# Recognition of a DUF2442 protein by a nanobody

The target is a DUF2442 domain-containing protein from the Terrabacteria group, and the chain shown may be a single domain of it.

Target sequence: MSSSIVHHPNSPPKATSARVSDEHLVVVLADGRELTVPLAWFDWLASAAPAQRVDLEIVEGGHGIWWPSLDDGLSVAGLMGVSEGD

Starting nanobody (VHH): QVQLVESGGGLVQAGGSLRLSCAASGFTFSNYDVAWYRQAPGKEREWVAAIEAGGGGTRYADSVKGRFTISRDNAKNTVYLQMNSLKPEDTAVYYCNVFKVSGNRISGYYWGQGTQVTVSA

Structure prediction before any mutation:
């Protein structure tokens, strides 16, 4: 039982939902955080029609976001900079 | 043409084991991550497990961790799900799904047809 708190912040959190505004992607995480990133970081998403940008689904148990009409998606771990550089 | 065919489902008593297979063709299988999902009648589709293209990274839903093991054989273009200590609540149609991850981007998202697993009390 003793060390479980130490491991809580090290696990990559899962997305529960996401939404797109004109300028940002907002990802709601299961641990209660929201991750906000500029759409401009992703040319394929930023250049899409607004209706296509909002047509998204959470996939891979919360590890991915998929845009069916764009045939493209994003890794939640990738958005959070899992490799050392959080 | 991309094809994914699941097999190995069936009827099993609680506490038993099954091994599911997902055979892939029509694409460079070794470049793709693979996930298993399941869907019980009247329920939403639930992610179960995933394995990275390189075979090293595996992830599991909490409900199956310690009981299920995902593995892959790239020479046979096949992914396996070894399901041990099966429970009635594992009853579902099991689907494999492939996708390619490059940096933070996901592409090439394809589904199989599914195989039924029924676990009797």
């Amino acid at each position: 039982m003793s060390s479980s708190i130490v491991h809580h912040p090290n696990s990559p959190p899962k997305a529960t939902s996401a939404r797109v505004s004109d300028e940002h992607l907002v990802v709601v995480l299961a641990d209660g955080r929201e991750l906000t990133v500029p759409l401009a970081w992703f040319d394929w998403l930023a250049s899409a029609a607004p209706a296509q940008r909002v047509d998204l689904e959470i996939v891979e148990g919360g590890h991915g976001i998929w845009w069916p009409s764009l045939d493209d998606g994003l890794s939640v771990a990738g958005l959070m900079g899992v490799s050392e550089g959080d | 043409q991309v094809q994914l065919v699941e097999s190995g489902g069936g009827l099993v008593q609680a506490g038993g084991s099954l091994r599911l297979s997902c055979a892939a063709s029509g694409f460079t299988f070794s470049n793709y991550d693979v996930a298993w999902y399941r869907q019980a009648p009247g329920k939403e589709r639930e992610w179960v497990a995933a394995i990275e293209a390189g075979g090293g990274g595996t992830r599991y839903a909490d409900s199956v961790k310690g009981r299920f093991t995902i593995s892959r054989d790239n020479a046979k273009n096949t992914v396996y799900l070894q399901m041990n200590s099966l429970k009635p609540e594992d009853t579902a149609v099991y689907y494999c799904n492939v996708f390619k991850v490059s940096g933070n981007r996901i592409s090439g998202y394809y589904w199989g047809q599914g195989t039924q697993v029924t676990v009797s009390a």

The site combines strands bearing Glu57, Val59, His63, Trp66 and Asp72 to Ser75, helical residues including Trp44, a loop containing Glu60, and an acidic tail from Glu84 to Asp86. Numbering is sequential along each chain and follows no antibody scheme.

Each step applies one or two swaps to the incumbent, the best design so far. All structures and binding changes are computed predictions, not measurements.

## Step 1: R59S

The predicted effect of R59S is to reduce affinity. The binder's Arg59, in CDR2, rests against target His63. Serine may be too short to replace that contact here, but the variant cannot be placed reliably on the target. The starting design remains the incumbent.

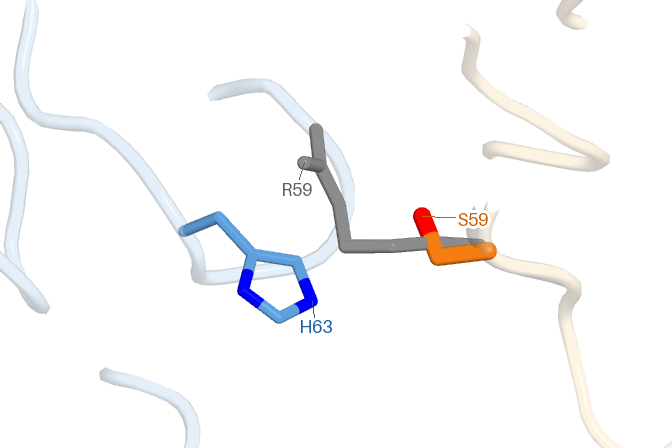
R59S overlaid on the earlier pose, with the old side chain gray, the new one orange and target His63 blue. Here and below, any dashes link polar atoms that lie close in one sampled model; the text goes by what most predictions agree on, which may be fewer bonds.

## Step 2: F99V

With F99V, the binder is predicted to hold the target far less firmly. Its Phe99, in CDR3, lies against target Glu60, and valine probably lacks the reach and surface of the ring. No dependable complex emerges to confirm this, and phenylalanine stays.

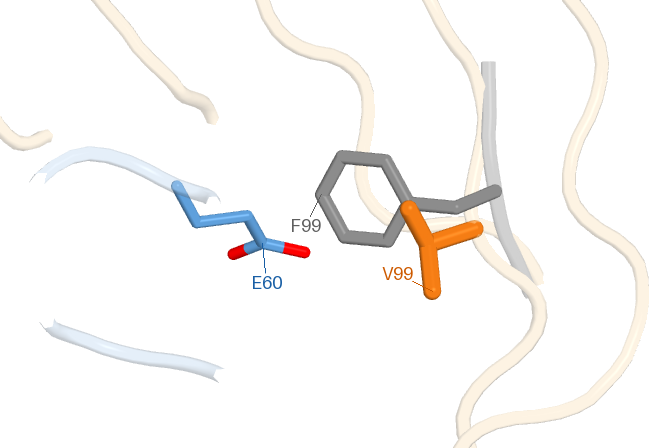
F99V beside target Glu60.

## Step 3: F99I+Y109R

F99I+Y109R leaves predicted binding about level with the incumbent. In the binder's CDR3, Ile99 keeps the contact with target Glu60. Arg109, like the tyrosine before it, meets target Val59 and Trp66, and it adds a salt bridge to Glu57. The swaps may each be neutral or may cancel; the pair is not adopted.

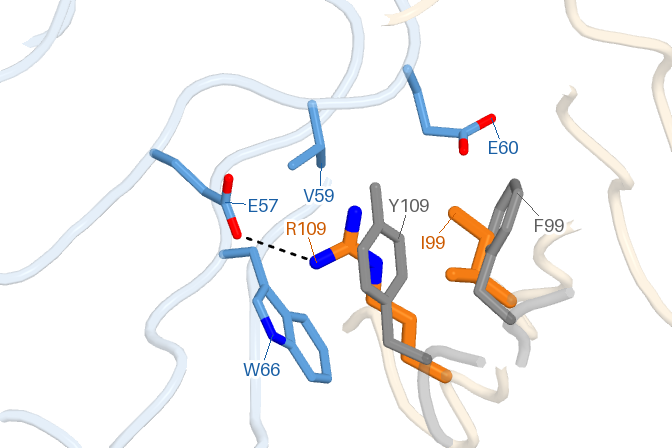
F99I+Y109R with target Glu57, Val59, Glu60 and Trp66.

## Step 4: A35H+N104L

A35H+N104L is computed to be affinity-reducing. The binder's Ala35, in CDR1, grazes target Glu60, while Asn104, in CDR3, pairs its backbone with target Ser75 and rests on Gly78. Histidine adds bulk and leucine removes polarity, but without a reliable pose or separate swaps, neither can be blamed. Both are dropped.

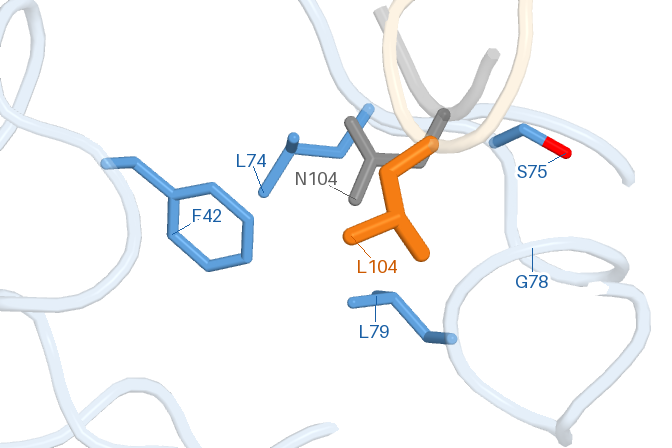
N104L among target Phe42, Leu74, Ser75, Gly78 and Leu79.

## Step 5: R105G

With R105G, the modelled grip on the target is far weaker. The binder's Arg105, in CDR3, lies against target Trp44 and forms a salt bridge with Asp72. Glycine has no side chain for either role and may also loosen the loop, although the variant's placement is uncertain. Arginine stays.

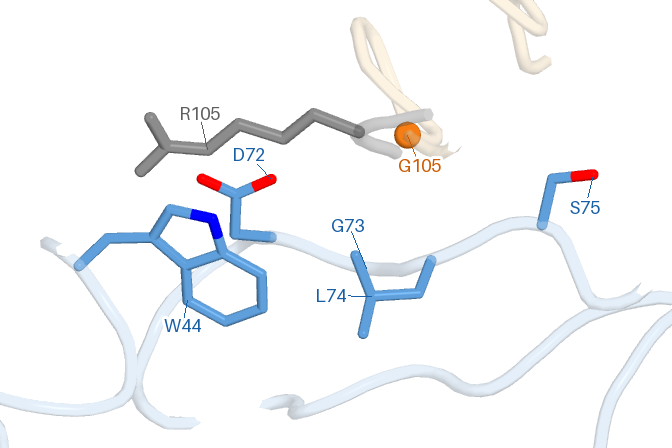
R105G with target Trp44 and Asp72 to Ser75.

## Step 6: F99V+N104S

F99V+N104S takes predicted binding far below the incumbent, and no trustworthy pose results. The binder gives up the ring that meets target Glu60 and shortens the residue beside target Ser75 and Gly78. F99V alone causes a large loss, so serine evidently fails to rescue it, but its own effect is unknown. Neither is kept.

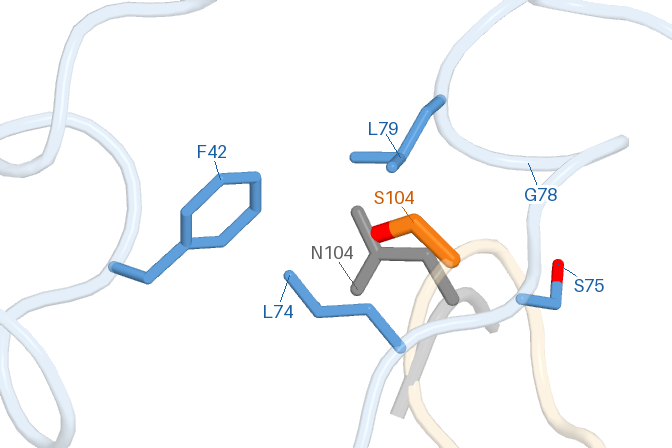
N104S near target Phe42, Ser75, Gly78 and Leu79.

## Step 7: D33E+E52S

The prediction for D33E+E52S is enhanced affinity, and this variant becomes the incumbent. Neither the binder's Asp33 (CDR1) nor its Glu52 (CDR2) has a steady partner beforehand. Afterwards Ser52 brushes target Asp86, while Glu33 sits near the like charge of target Glu84. These contacts hardly explain the gain, though removing an acid near the acidic tail plausibly eases repulsion.

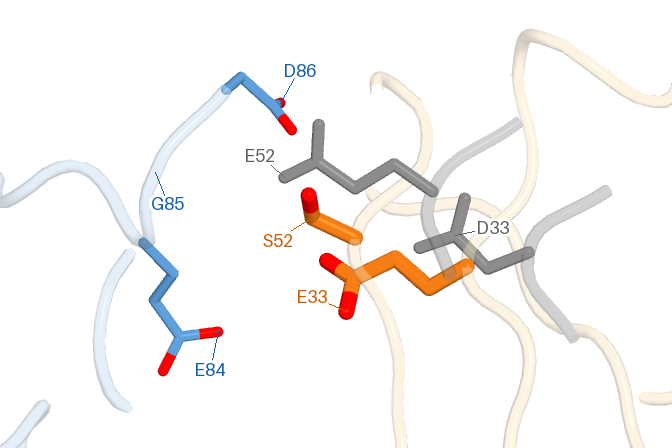
D33E+E52S with target Glu84, Gly85 and Asp86.

## Step 8: S52N+N97M

With S52N+N97M, the binder is expected to hold the target much less firmly. Its Asn52 brushes target Asp86 just as serine does, and in CDR3, Met97 loses asparagine's faint contact with target Glu60. Such small changes do not account for so large a loss. The pair is discarded.

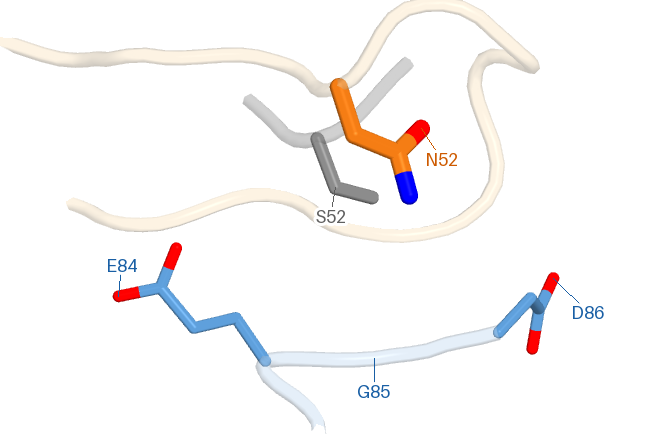
S52N beside target Glu84 to Asp86.

## Step 9: V101N

V101N sends computed binding sharply down from the incumbent. The binder's Val101, in CDR3, only skims target Ser75; asparagine skims Ser75 and Glu84, and binder Arg105 gains packing against target Asp72. The contacts leave the loss unexplained. Valine, which stays, may support the loop's shape through its branched, nonpolar side chain.

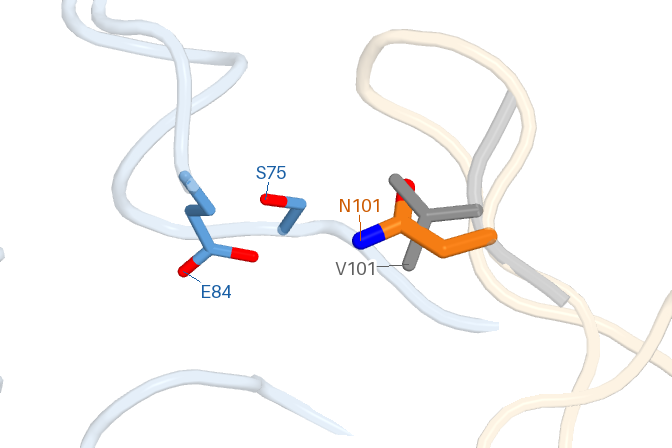
V101N with target Ser75 and Glu84.

## Step 10: Y109R

Y109R is predicted to enhance affinity and joins the incumbent. The binder's Arg109 preserves tyrosine's contact with target Trp66 and adds a salt bridge to Glu60, while binder Arg59 gains contact with target Glu84. Arginine appears to suit an aromatic patch flanked by acids. The level result in step 3 could reflect the accompanying F99I or the different background.

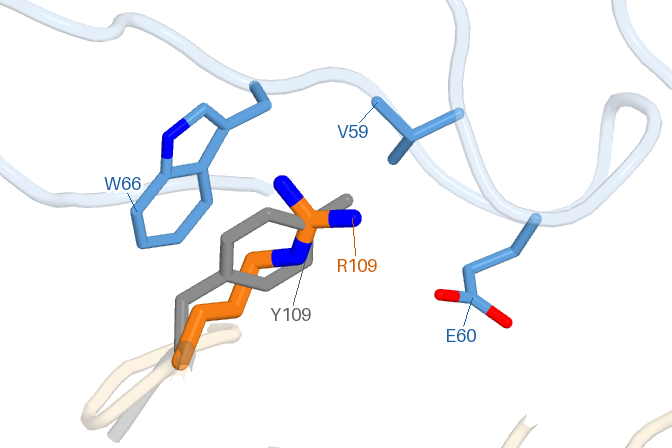
Y109R with target Val59, Glu60 and Trp66.

## Step 11: G54L

With G54L, the binder is modelled as holding the target more firmly, and the swap is carried forward. Its Gly54, in CDR2, makes a backbone hydrogen bond to target Asp86. Leucine retains that bond and lays a side chain against the same residue, so added contact surface is the likely benefit.

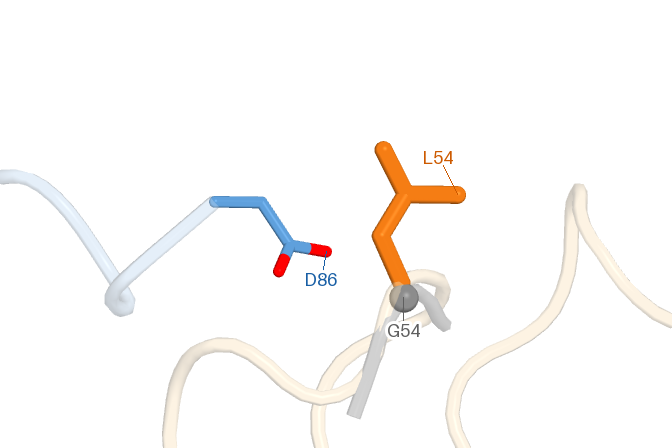
G54L beside target Asp86.

## Step 12: A53V+R105M

A53V+R105M lowers predicted binding relative to the incumbent. In CDR2, the binder's Val53 keeps alanine's backbone bond to target Asp86. Its Met105 still meets target Trp44 but cannot form the salt bridge to Asp72. Binder Asn104 gains contact with target Phe42, and binder Glu33 no longer lies near target Glu84. The lost bridge may outweigh these changes, though valine could also contribute. Neither swap is kept.

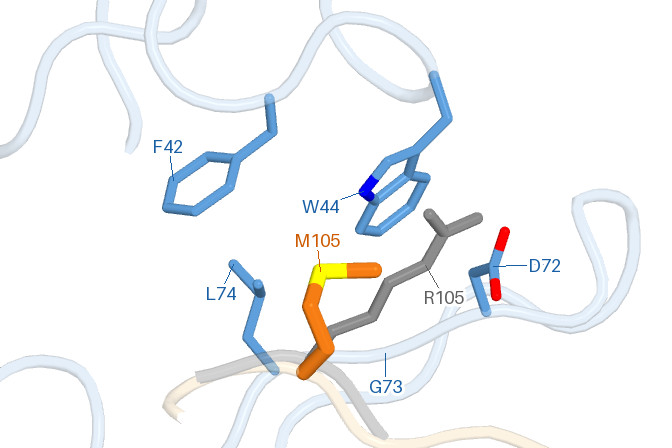
R105M with target Phe42, Trp44 and Asp72.

## Step 13: A50F+R59S

The computed effect of A50F+R59S is to enhance affinity, and both CDR2 swaps enter the incumbent. Where the binder's Ala50 scarcely reaches target Glu60, Phe50 contacts Glu60, His63 and Glu84. Binder Ser59 replaces arginine's packing against target His63 with a hydrogen bond.

Around target Glu60, the binder's Glu33 and Ala35 gain packing, the former despite its like charge, while framework Tyr37 and Trp47 each lose a hydrogen bond. Since R59S alone is unfavorable in step 1, the ring may supply packing that arginine formerly provides, but A50F is never tested alone.

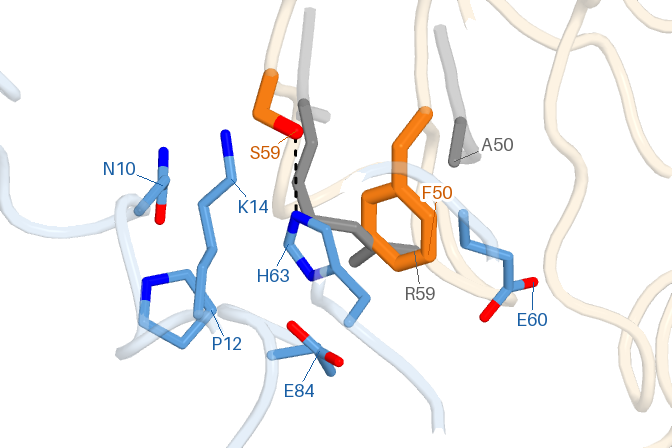
A50F+R59S with target residues including Glu60, His63 and Glu84.

## Step 14: I106Y+S107V

With I106Y+S107V in CDR3, the predicted hold on the target weakens. The binder's Tyr106 keeps isoleucine's contacts with target Trp66 and Gly73 to Ser75, touches Gly64 and hydrogen-bonds to the His63 backbone. Binder Val107 loses serine's light contact with target Trp66 and Asp72. Elsewhere, the binder's Glu33 and Tyr37 gain hydrogen bonds. The richer contacts do not explain the decline, which might reflect loop strain, and the pair is set aside.

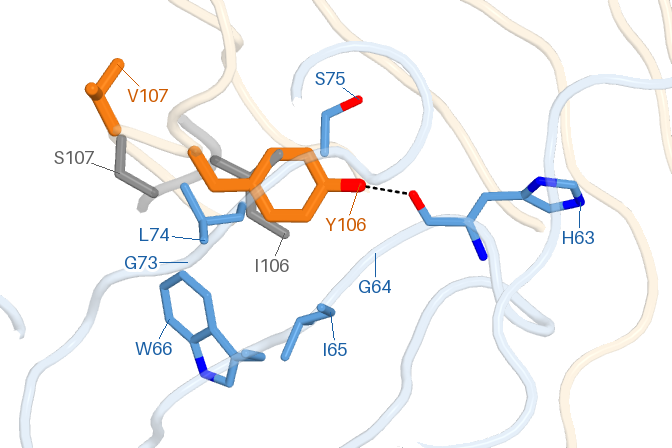
I106Y+S107V with target His63 to Trp66 and Gly73 to Ser75.

## Step 15: A53S

A53S leaves modelled binding essentially flat against the incumbent. The binder's Ser53 keeps the backbone bond to target Asp86 and adds one from its hydroxyl. The new bond may merely repay the cost of displacing water. Alanine stays.

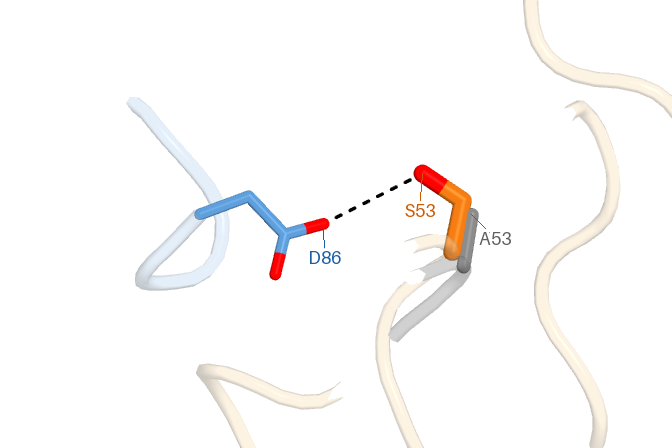
A53S beside target Asp86.

## Step 16: T58S+R105I

T58S+R105I is predicted to be roughly affinity-neutral. Binder position 58, in CDR2, has no steady target contact with either residue. The binder's Ile105 retains contact with target Trp44 but loses both the packing and the salt bridge with Asp72. Unless T58S compensates, the charge seems dispensable in this background, which cautions against blaming step 12 on the bridge alone. The incumbent stands.

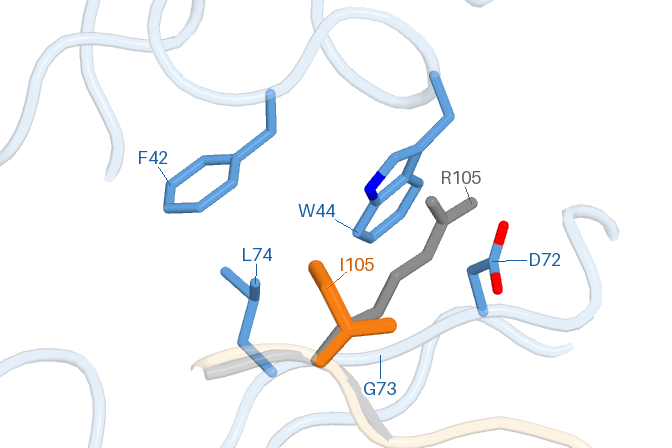
R105I with target Phe42, Trp44 and Asp72.

## Step 17: S107T

With S107T, the binder is expected to hold the target about as firmly. Its Ser107 grazes target Trp66 and Asp72, whereas threonine grazes Asp71 and Asp72. Packing lapses between binder Phe99 and target Trp66, and between binder Arg105 and target Asp72, at no evident cost. Serine is retained.

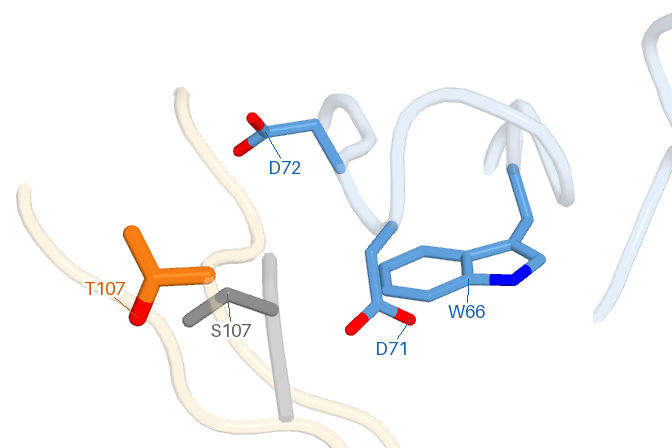
S107T with target Trp66, Asp71 and Asp72.

## Step 18: V34A

V34A keeps computed binding on a par with the incumbent. The binder's Val34, in CDR1, has no steady target contact. Alanine just reaches target Glu60, while binder Ala35 loses its packing there. The exchange appears to matter little to recognition and is not adopted.

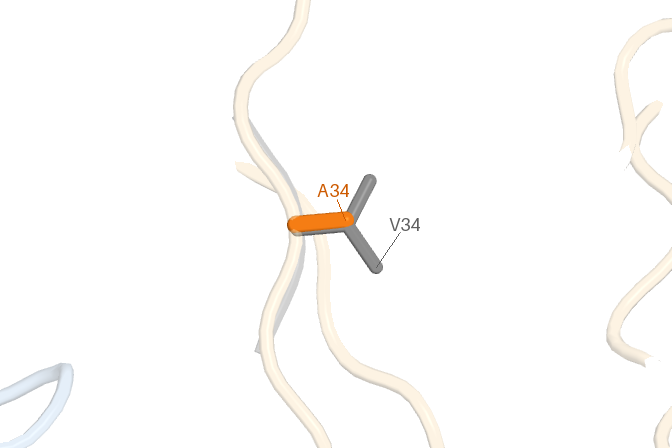
V34A, with no target residue close enough to be drawn.

## Step 19: A53Y

The prediction for A53Y is little change in affinity. The backbone bond from binder position 53 moves from target Asp86 to Glu84, and tyrosine rests on Glu84 and bonds to the Gly85 backbone. The binder's Ser52 and Leu54 gain hydrogen bonds to target Glu84, while its Phe50 and Ser52 lose packing there. The tail seems to trade one arrangement for a comparable one, and alanine stays.

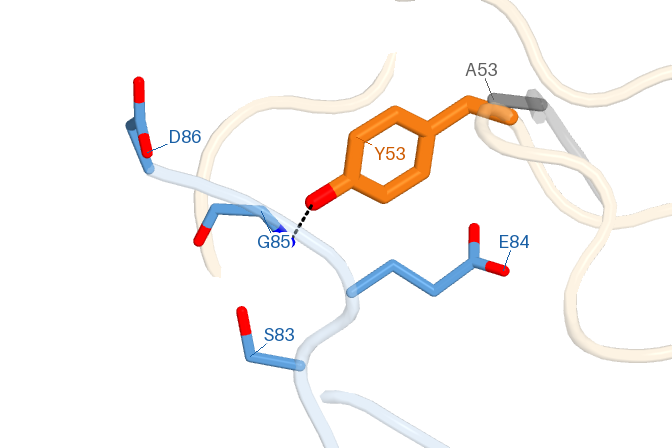
A53Y with target Ser83 to Asp86.

## The design with D33E+A50F+E52S+G54L+R59S+Y109R

The best design overall is the incumbent from step 13. It is predicted to bind far better than the start, and its interface is modelled with confidence.

Final sequence: QVQLVESGGGLVQAGGSLRLSCAASGFTFSNYEVAWYRQAPGKEREWVAFISALGGGTSYADSVKGRFTISRDNAKNTVYLQMNSLKPEDTAVYYCNVFKVSGNRISGRYWGQGTQVTVSA

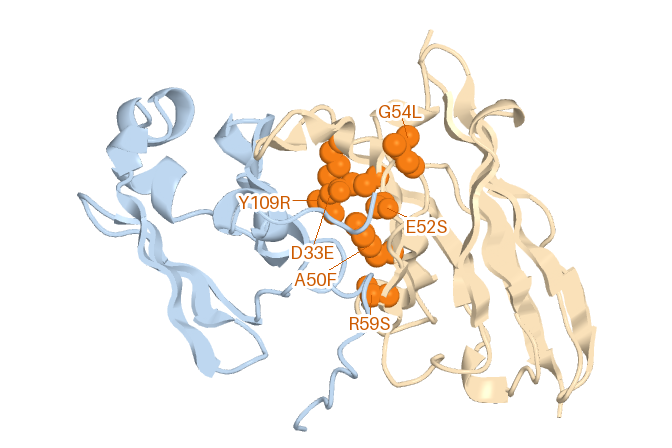
The final complex, with the target pale blue, the binder pale orange and side chains that differ from the start as orange spheres.

## What this target wants from a binder

The predictions favor a CDR3 that combines backbone pairing with substantial side chains. The binder's Asn104 and Ile106 bond to the backbone of target Ser75 and Gly73, and its Phe99 covers target Val59, Glu60 and Trp66. Binder position 105 appears to need bulk against target Trp44, with arginine retained and isoleucine tolerated alongside T58S. At binder position 109, arginine offers contact with target Trp66 and a salt bridge, which in the final model goes to Glu57.

In CDR2, the predictions favor uncharged residues along the acidic tail. The binder's backbone from 53 to 56 bonds to target Asp86, supported by Ser52 and the packing of Leu54. Binder Phe50 and Ser59 are favored as a pair around target His63, as are Glu33 and Ser52 near the tail.

The predictions argue against valine at binder position 99, asparagine at 101, glycine at 105 and R59S alone in the starting design. They also disfavor S52N+N97M, A35H+N104L, A53V+R105M and I106Y+S107V, without separating the partners. Extra hydrogen bonds do not ensure better predicted binding, and a residue with little target contact is not necessarily free to change.